# Designing a minibinder against a 4Fe-4S Mo/W bis-MGD-type domain-containing protein

This site on the 4Fe-4S Mo/W bis-MGD-type domain-containing protein presents an exposed strand edge, hydrophobic side chains from that strand and a nearby helix, and basic residues around the rim. A binder has to satisfy backbone hydrogen bonds, cover nonpolar surface and accommodate charge all at once.

Target sequence (possibly one domain of the protein): MTVYKFTCIICPLSCDIEVKVENGEIKEIKGYTCPRGKEWAIEEIKNPKRVVMSVIKVKNGNMPTVSVKTTKPIPKTKIPELMKLLAEIEVEAPIKVGQIILENPLGLDTKIVATREVERA

Starting binder, 93 residues: SEYDIEKIFNELLEFLAEALGNGGFMATLEEEGEDTYIITVNVSKNAKNAKNLAKIIAELLSKLKLPNAKVEAEEVDDDILEFTITIPKEDLQ

Predicted complex (target, then binder):
């Protein structure tokens, strides 16, 4: 059983909504004060988004890879496609923390940025 | 606690990069309830060592002194294996 906790931003009340999910089904939703908050929480569950991390190949670096992450959450269903895209990418050292590797990969509203430094070999 | 979850997650990423070769996986970290961390790793079926990855991850978890951590593997697409690593927060205390 997975419990999701949200602070609703739909209205000034800022309700603390809790959603219990089991076997991919919503079992309980509580803490909302209006139908809009409930509906918003359900949509967050139906289209889950995640910040993802991975590694990308580095050419001429003191390490063969650099860790990267998305700057914003992406739809979980897009992870397989993004993984295949990143597997084909190689970046030239040096690489700095926060360096943008890709903007809007797959048309997604996110960027791929380095999370560590890699020096030239 | 001696280990924090971000350090464990980063060590896992570095280990996976070495074991699988470059760019063959994605990982996420999330909390389940108030007592559990879930790390999800998606790996191409064609990646190096993909078939042995559950065993490899289990060995890493043992070295990190996470006695109640578990690894489960599932095929979630024609080309993707998903490894779910469950880490009780009590192991991090």

The binder begins with its first strand paired to target M53 and S54 and its first helix resting on M53 and V55. All structures, and all verdicts on whether a mutation strengthens, weakens or maintains binding, come from computation rather than measurement.

## F9K and G24Q

Binder F9, in the first helix, lies against target M53, while loop residue G24 grazes target M83. Together, the mutations are predicted to be helpful, and both carry forward. K9 still contacts M53, Q24 brushes M83 and A87, and binder N22 gains contact with target V55 and I56. The loop may sit more snugly, but neither mutation can be credited alone.

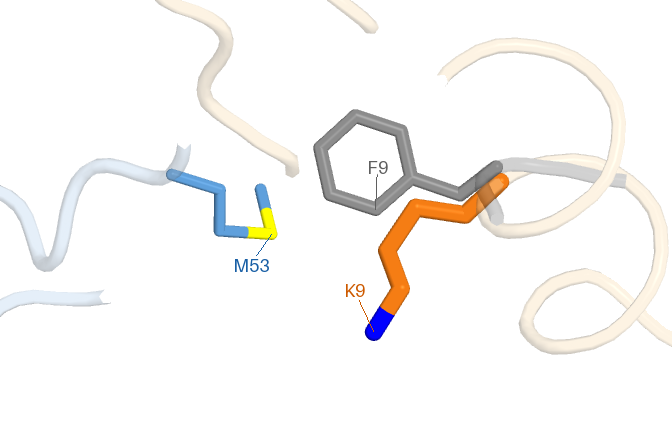
F9K beside target M53, with the old side chain gray, the new one orange and target residues blue, as in all close-ups. In every panel, a dashed line is a polar contact in that particular model; the text follows the consensus of the predictions, so the two can differ.

## E30D

On the binder's first strand, E30 forms salt bridges with target R50 and K76. The shorter aspartate outperforms it in silico and is kept. D30 retains only the R50 bridge, so the contacts do not explain the gain.

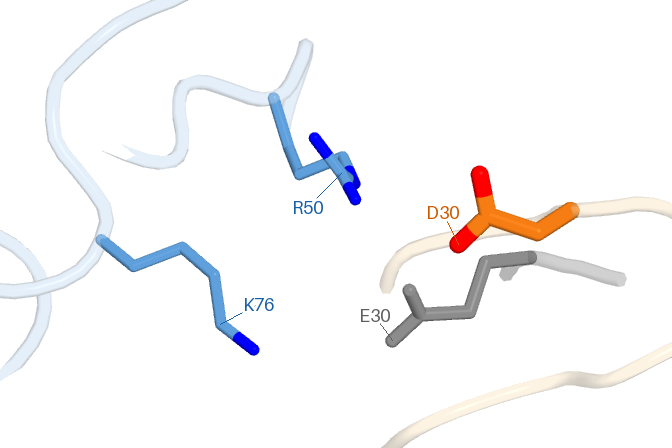
E30D with target R50 and K76.

## A27I

Binder A27 shares a backbone hydrogen bond with target M53. Isoleucine is predicted to boost binding and joins the best design so far. The bond persists, I27 also packs against M53, and binder L13 gains contact with target S54. A β-branched side chain favors strand geometry, which may steady the pairing.

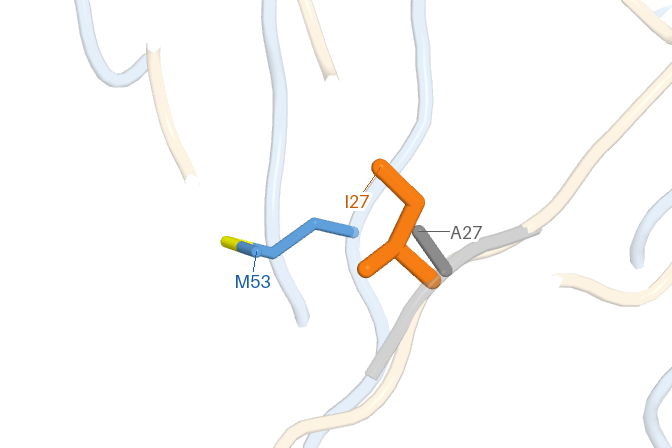
A27I with target M53.

## M26Y

From the binder's first strand, M26 reaches into a mostly hydrophobic patch of target V52, S54, I79, L82, M83 and L86. Tyrosine is predicted to be harmless but is not adopted. It touches only V52, I79 and M83, while binder I80 leaves target P80 and M83. A hydrogen bond from binder N22 to the target A87 backbone also disappears. These contacts appear individually nonessential.

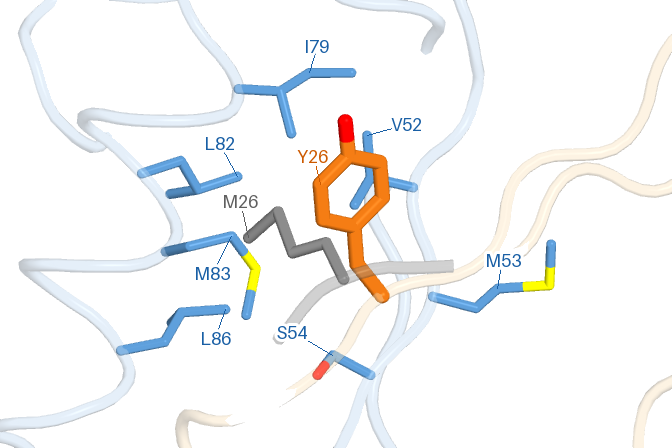
M26Y amid target V52, M53, S54, I79, L82, M83 and L86.

## K9M and N42L

Binder K9 contacts target M53, and N42, on the second strand, contacts target I79. The pair leaves predicted binding about level and is set aside. M9 and L42 keep the same partners, so extra hydrophobicity alone seems to offer little.

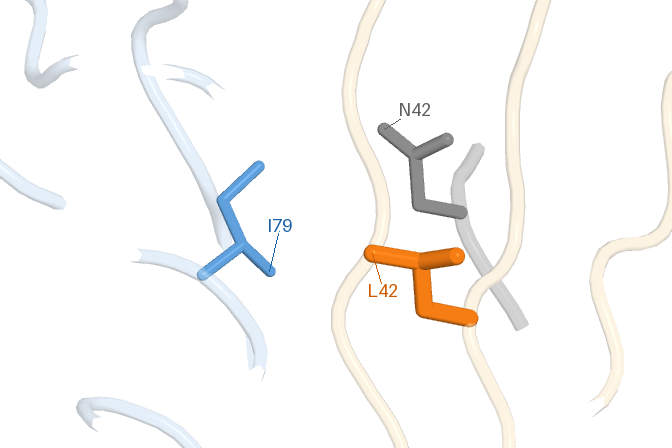
N42L with target I79.

## N22M and M26Y

Binder loop residue N22 touches target V55, I56 and K57 and hydrogen-bonds to A87, while M26 occupies the hydrophobic patch. This variant underperforms in silico. M22 adds target T65 but loses the hydrogen bond, Y26 again covers less of the patch, and contacts shift elsewhere. Because M26Y alone is tolerated, suspicion falls on N22M or the combination. The missing bond is an insufficient explanation, since M26Y alone loses it too.

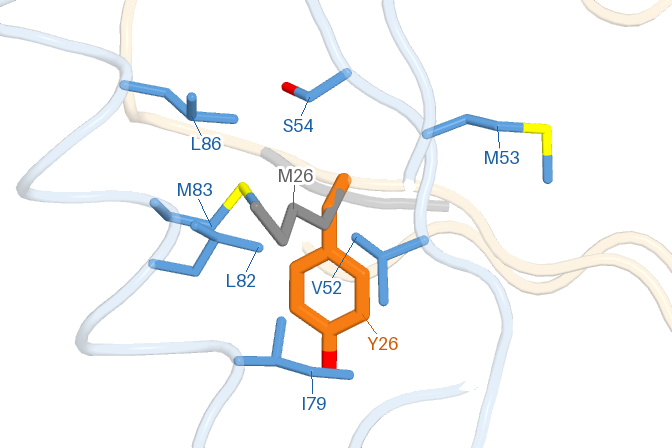
M26Y, in the variant with N22M, amid target V52, M53, S54, I79, L82, M83 and L86.

## V43T

Binder V43, on the second strand, makes only glancing contact with target M83. Threonine is predicted to diminish binding. It grazes M83 too, while binder I80 loses that residue and binder G23 gains a backbone bond to target V55. The contacts give no clear cause, though the hydroxyl might disturb the binder's own packing.

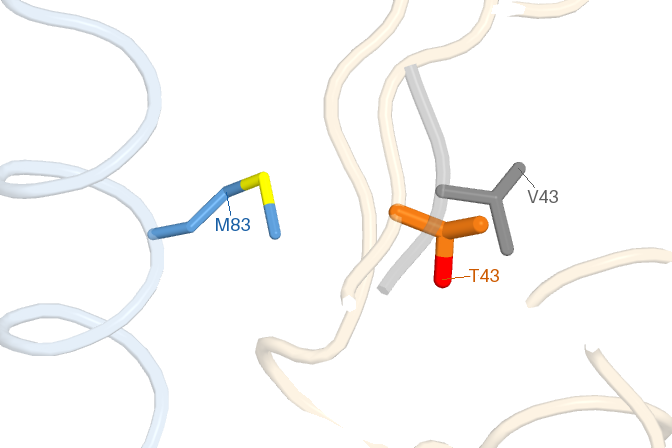
V43T with target M83.

## A17M and D30N

In the first helix, binder A17 sits against target V55, while D30 pairs with target R50. The mutations are predicted to be very harmful. M17 still touches V55, but N30 loses the salt bridge and only skims target V51. Lost charge, crowding by methionine or both could be responsible.

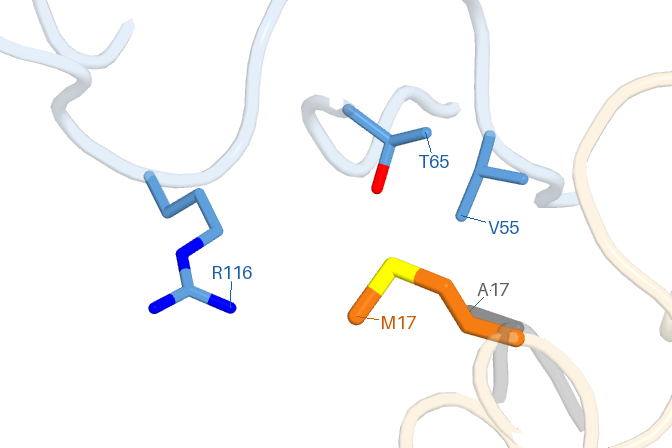
A17M with target V55, T65 and R116.

## K9A

Binder K9 rests on target M53. Trimming it to alanine makes little predicted difference, and lysine stays. A9 hardly reaches M53, suggesting that this contact contributes little.

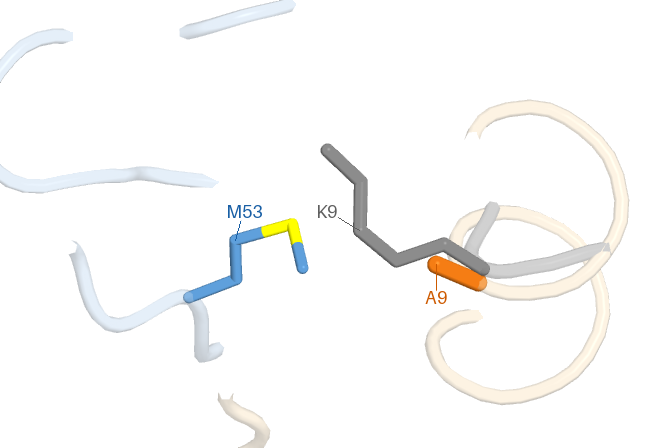
K9A near target M53, with the old binder laid onto the new pose.

## M26L and I80L

Binder M26 lies in the hydrophobic patch, and I80, on the fourth strand, covers target P80 and M83. The two leucines are predicted to be harmless, without displacing the best design so far. L26 gives up L82 and L86, while L80 keeps both partners. Exact aliphatic shape seems unimportant here.

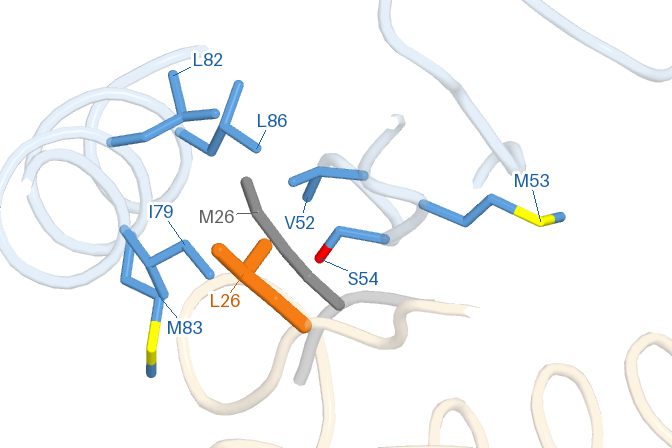
M26L amid target V52, M53, S54, I79, L82, M83 and L86.

## D30E

Binder D30 packs against target R50 and forms a salt bridge with it. Restoring glutamate performs about equally in silico, so aspartate remains. E30 keeps the bridge, although binder I27 loses its packing on target M53. Either acid appears to serve, and aspartate's earlier advantage may depend on context.

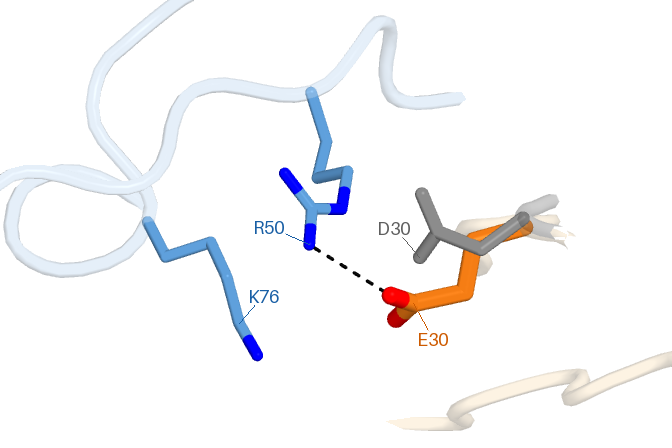
D30E with target R50 and K76.

## L13F

Binder L13 extends from the first helix onto target S54 and V55. Phenylalanine is predicted to diminish binding sharply. F13 keeps both contacts and adds target M53 and S67, but its rigid ring probably fits poorly between helix and strand. Touching more residues need not mean fitting better.

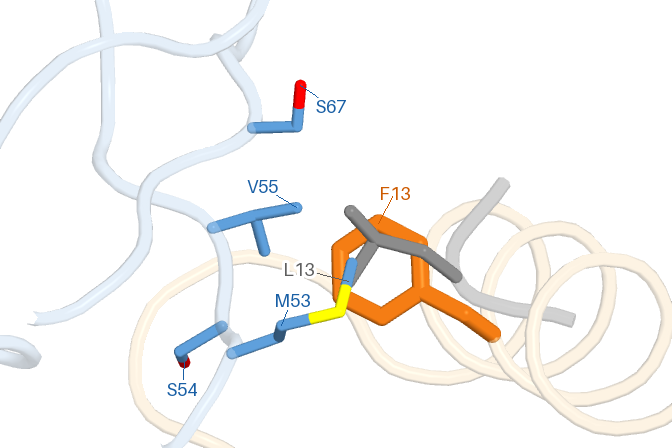
L13F with target M53, S54, V55 and S67.

## D30T

Binder D30 supplies the negative charge opposite target R50. With threonine there, the design underperforms in silico. T30 has no stable target contact, and binder I27 loses its packing on M53. Binder E31 takes up a salt bridge with R50 but apparently cannot compensate, which argues for an acid at position 30 itself.

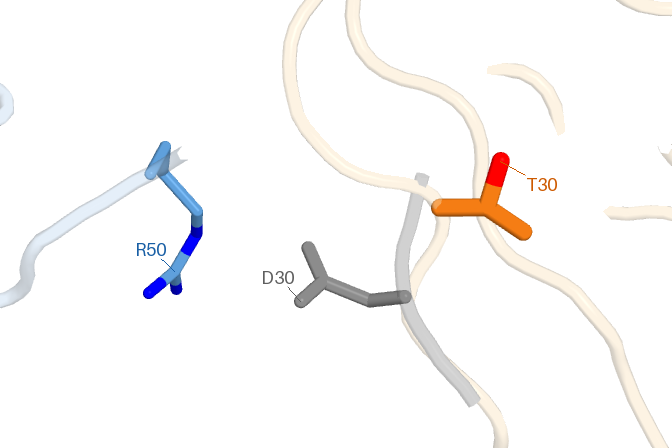
D30T with target R50.

## E14R and F25H

Binder E14, in the first helix, now only brushes target R116. F25, on the first strand, covers target V55 and bonds to S54 through the backbone. Predicted binding falls steeply with this pair. R14 makes no lasting contact, and H25 keeps the bond but loses V55. Repulsion from R116 and lost hydrophobic cover are both plausible causes.

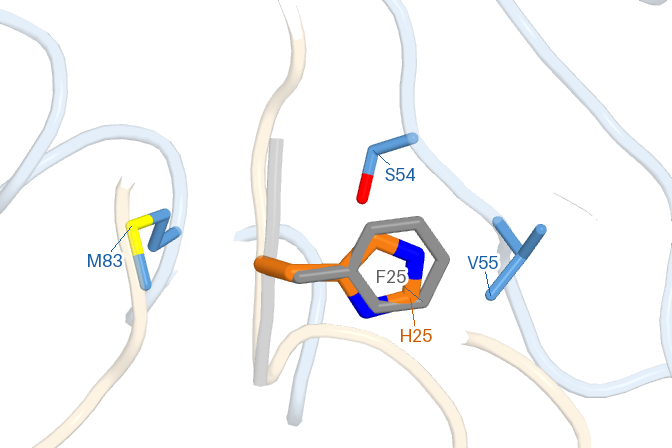
F25H with target S54, V55 and M83.

## N22R and I27T

Binder N22 contacts target V55, I56, K57 and A87, while I27 bonds to and packs against target M53. The variant underperforms badly in silico. No reliable bound arrangement emerges, so new contacts cannot be read. Arginine near K57 may be repelled, or threonine may weaken the hydrophobic face of the binder's strand.

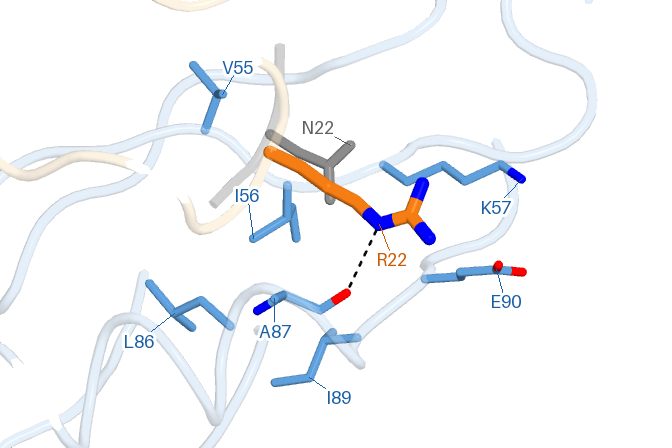
N22R with target V55, I56, K57, L86, A87, I89 and E90.

## Q24G and M26H

Binder Q24 lightly touches target M83, and M26 spans the hydrophobic patch. These mutations are predicted to be severely harmful. The modelled pose is too uncertain to interpret. Histidine may be too polar for the patch, or glycine may loosen the loop.

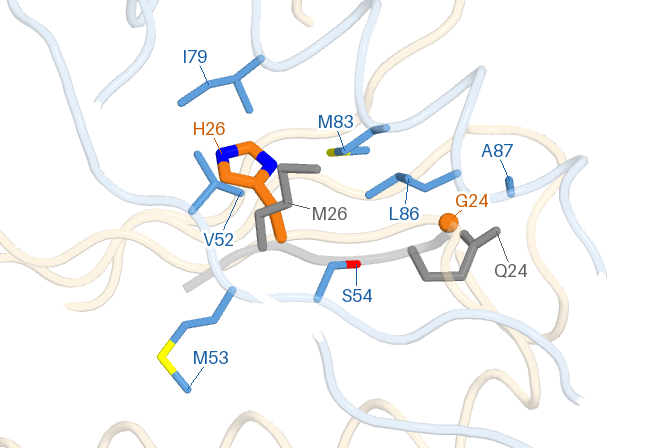
M26H and Q24G with target V52, M53, S54, I79, M83, L86 and A87.

## M26A and N42Y

Binder M26 contacts the patch broadly, while N42 touches only target I79. The combination is predicted to boost binding, and both mutations are kept. A26 retains just M83, and Y42 packs against I79. Shrinking one side chain may make room for the ring on the neighboring strand, but neither mutation is tested alone.

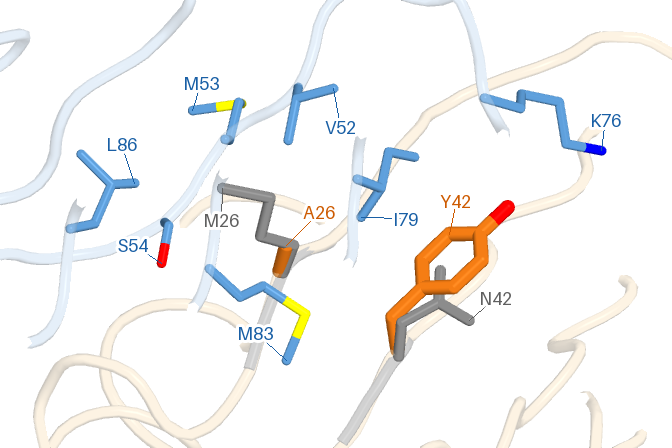
M26A and N42Y with target V52, M53, S54, K76, I79, M83 and L86.

## The resulting design

The best design overall carries F9K, G24Q, M26A, A27I, E30D and N42Y. It far outperforms the start in silico, and its interface is predicted with confidence.

Final sequence: SEYDIEKIKNELLEFLAEALGNGQFAITLDEEGEDTYIITVYVSKNAKNAKNLAKIIAELLSKLKLPNAKVEAEEVDDDILEFTITIPKEDLQ

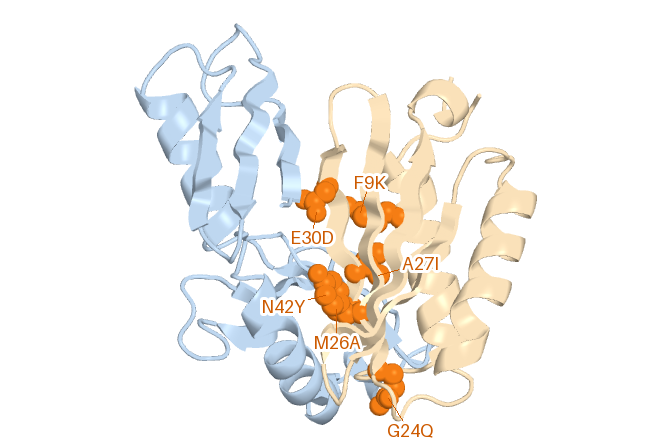
The whole final complex, with the target pale blue, the binder pale orange and side chains that differ from the start as orange spheres.

## What this target wants

The predictions favor backbone pairing of binder positions 25 and 27 with target S54 and M53, supported by hydrophobic side chains: F25 on V55 and I27 on M53. They favor L13 and a small A17 against the same target strand, N22 beside V55 to K57, and aspartate or glutamate at 30 opposite R50. In the final model, binder E14 also pairs with target R116.

Against the target helix, the preferred combination is A26 with Y42, while position 80 accepts an aliphatic residue. Filling the patch from position 26 appears unnecessary, and position 9 is permissive.

The single mutations to avoid, by prediction, are L13F, V43T and D30T. Arginine at 14 or 22, methionine at 17 or 22, histidine at 25 or 26, threonine at 27, asparagine at 30 and a return to glycine at 24 also warrant caution, although each is predicted to be harmful only as part of a pair.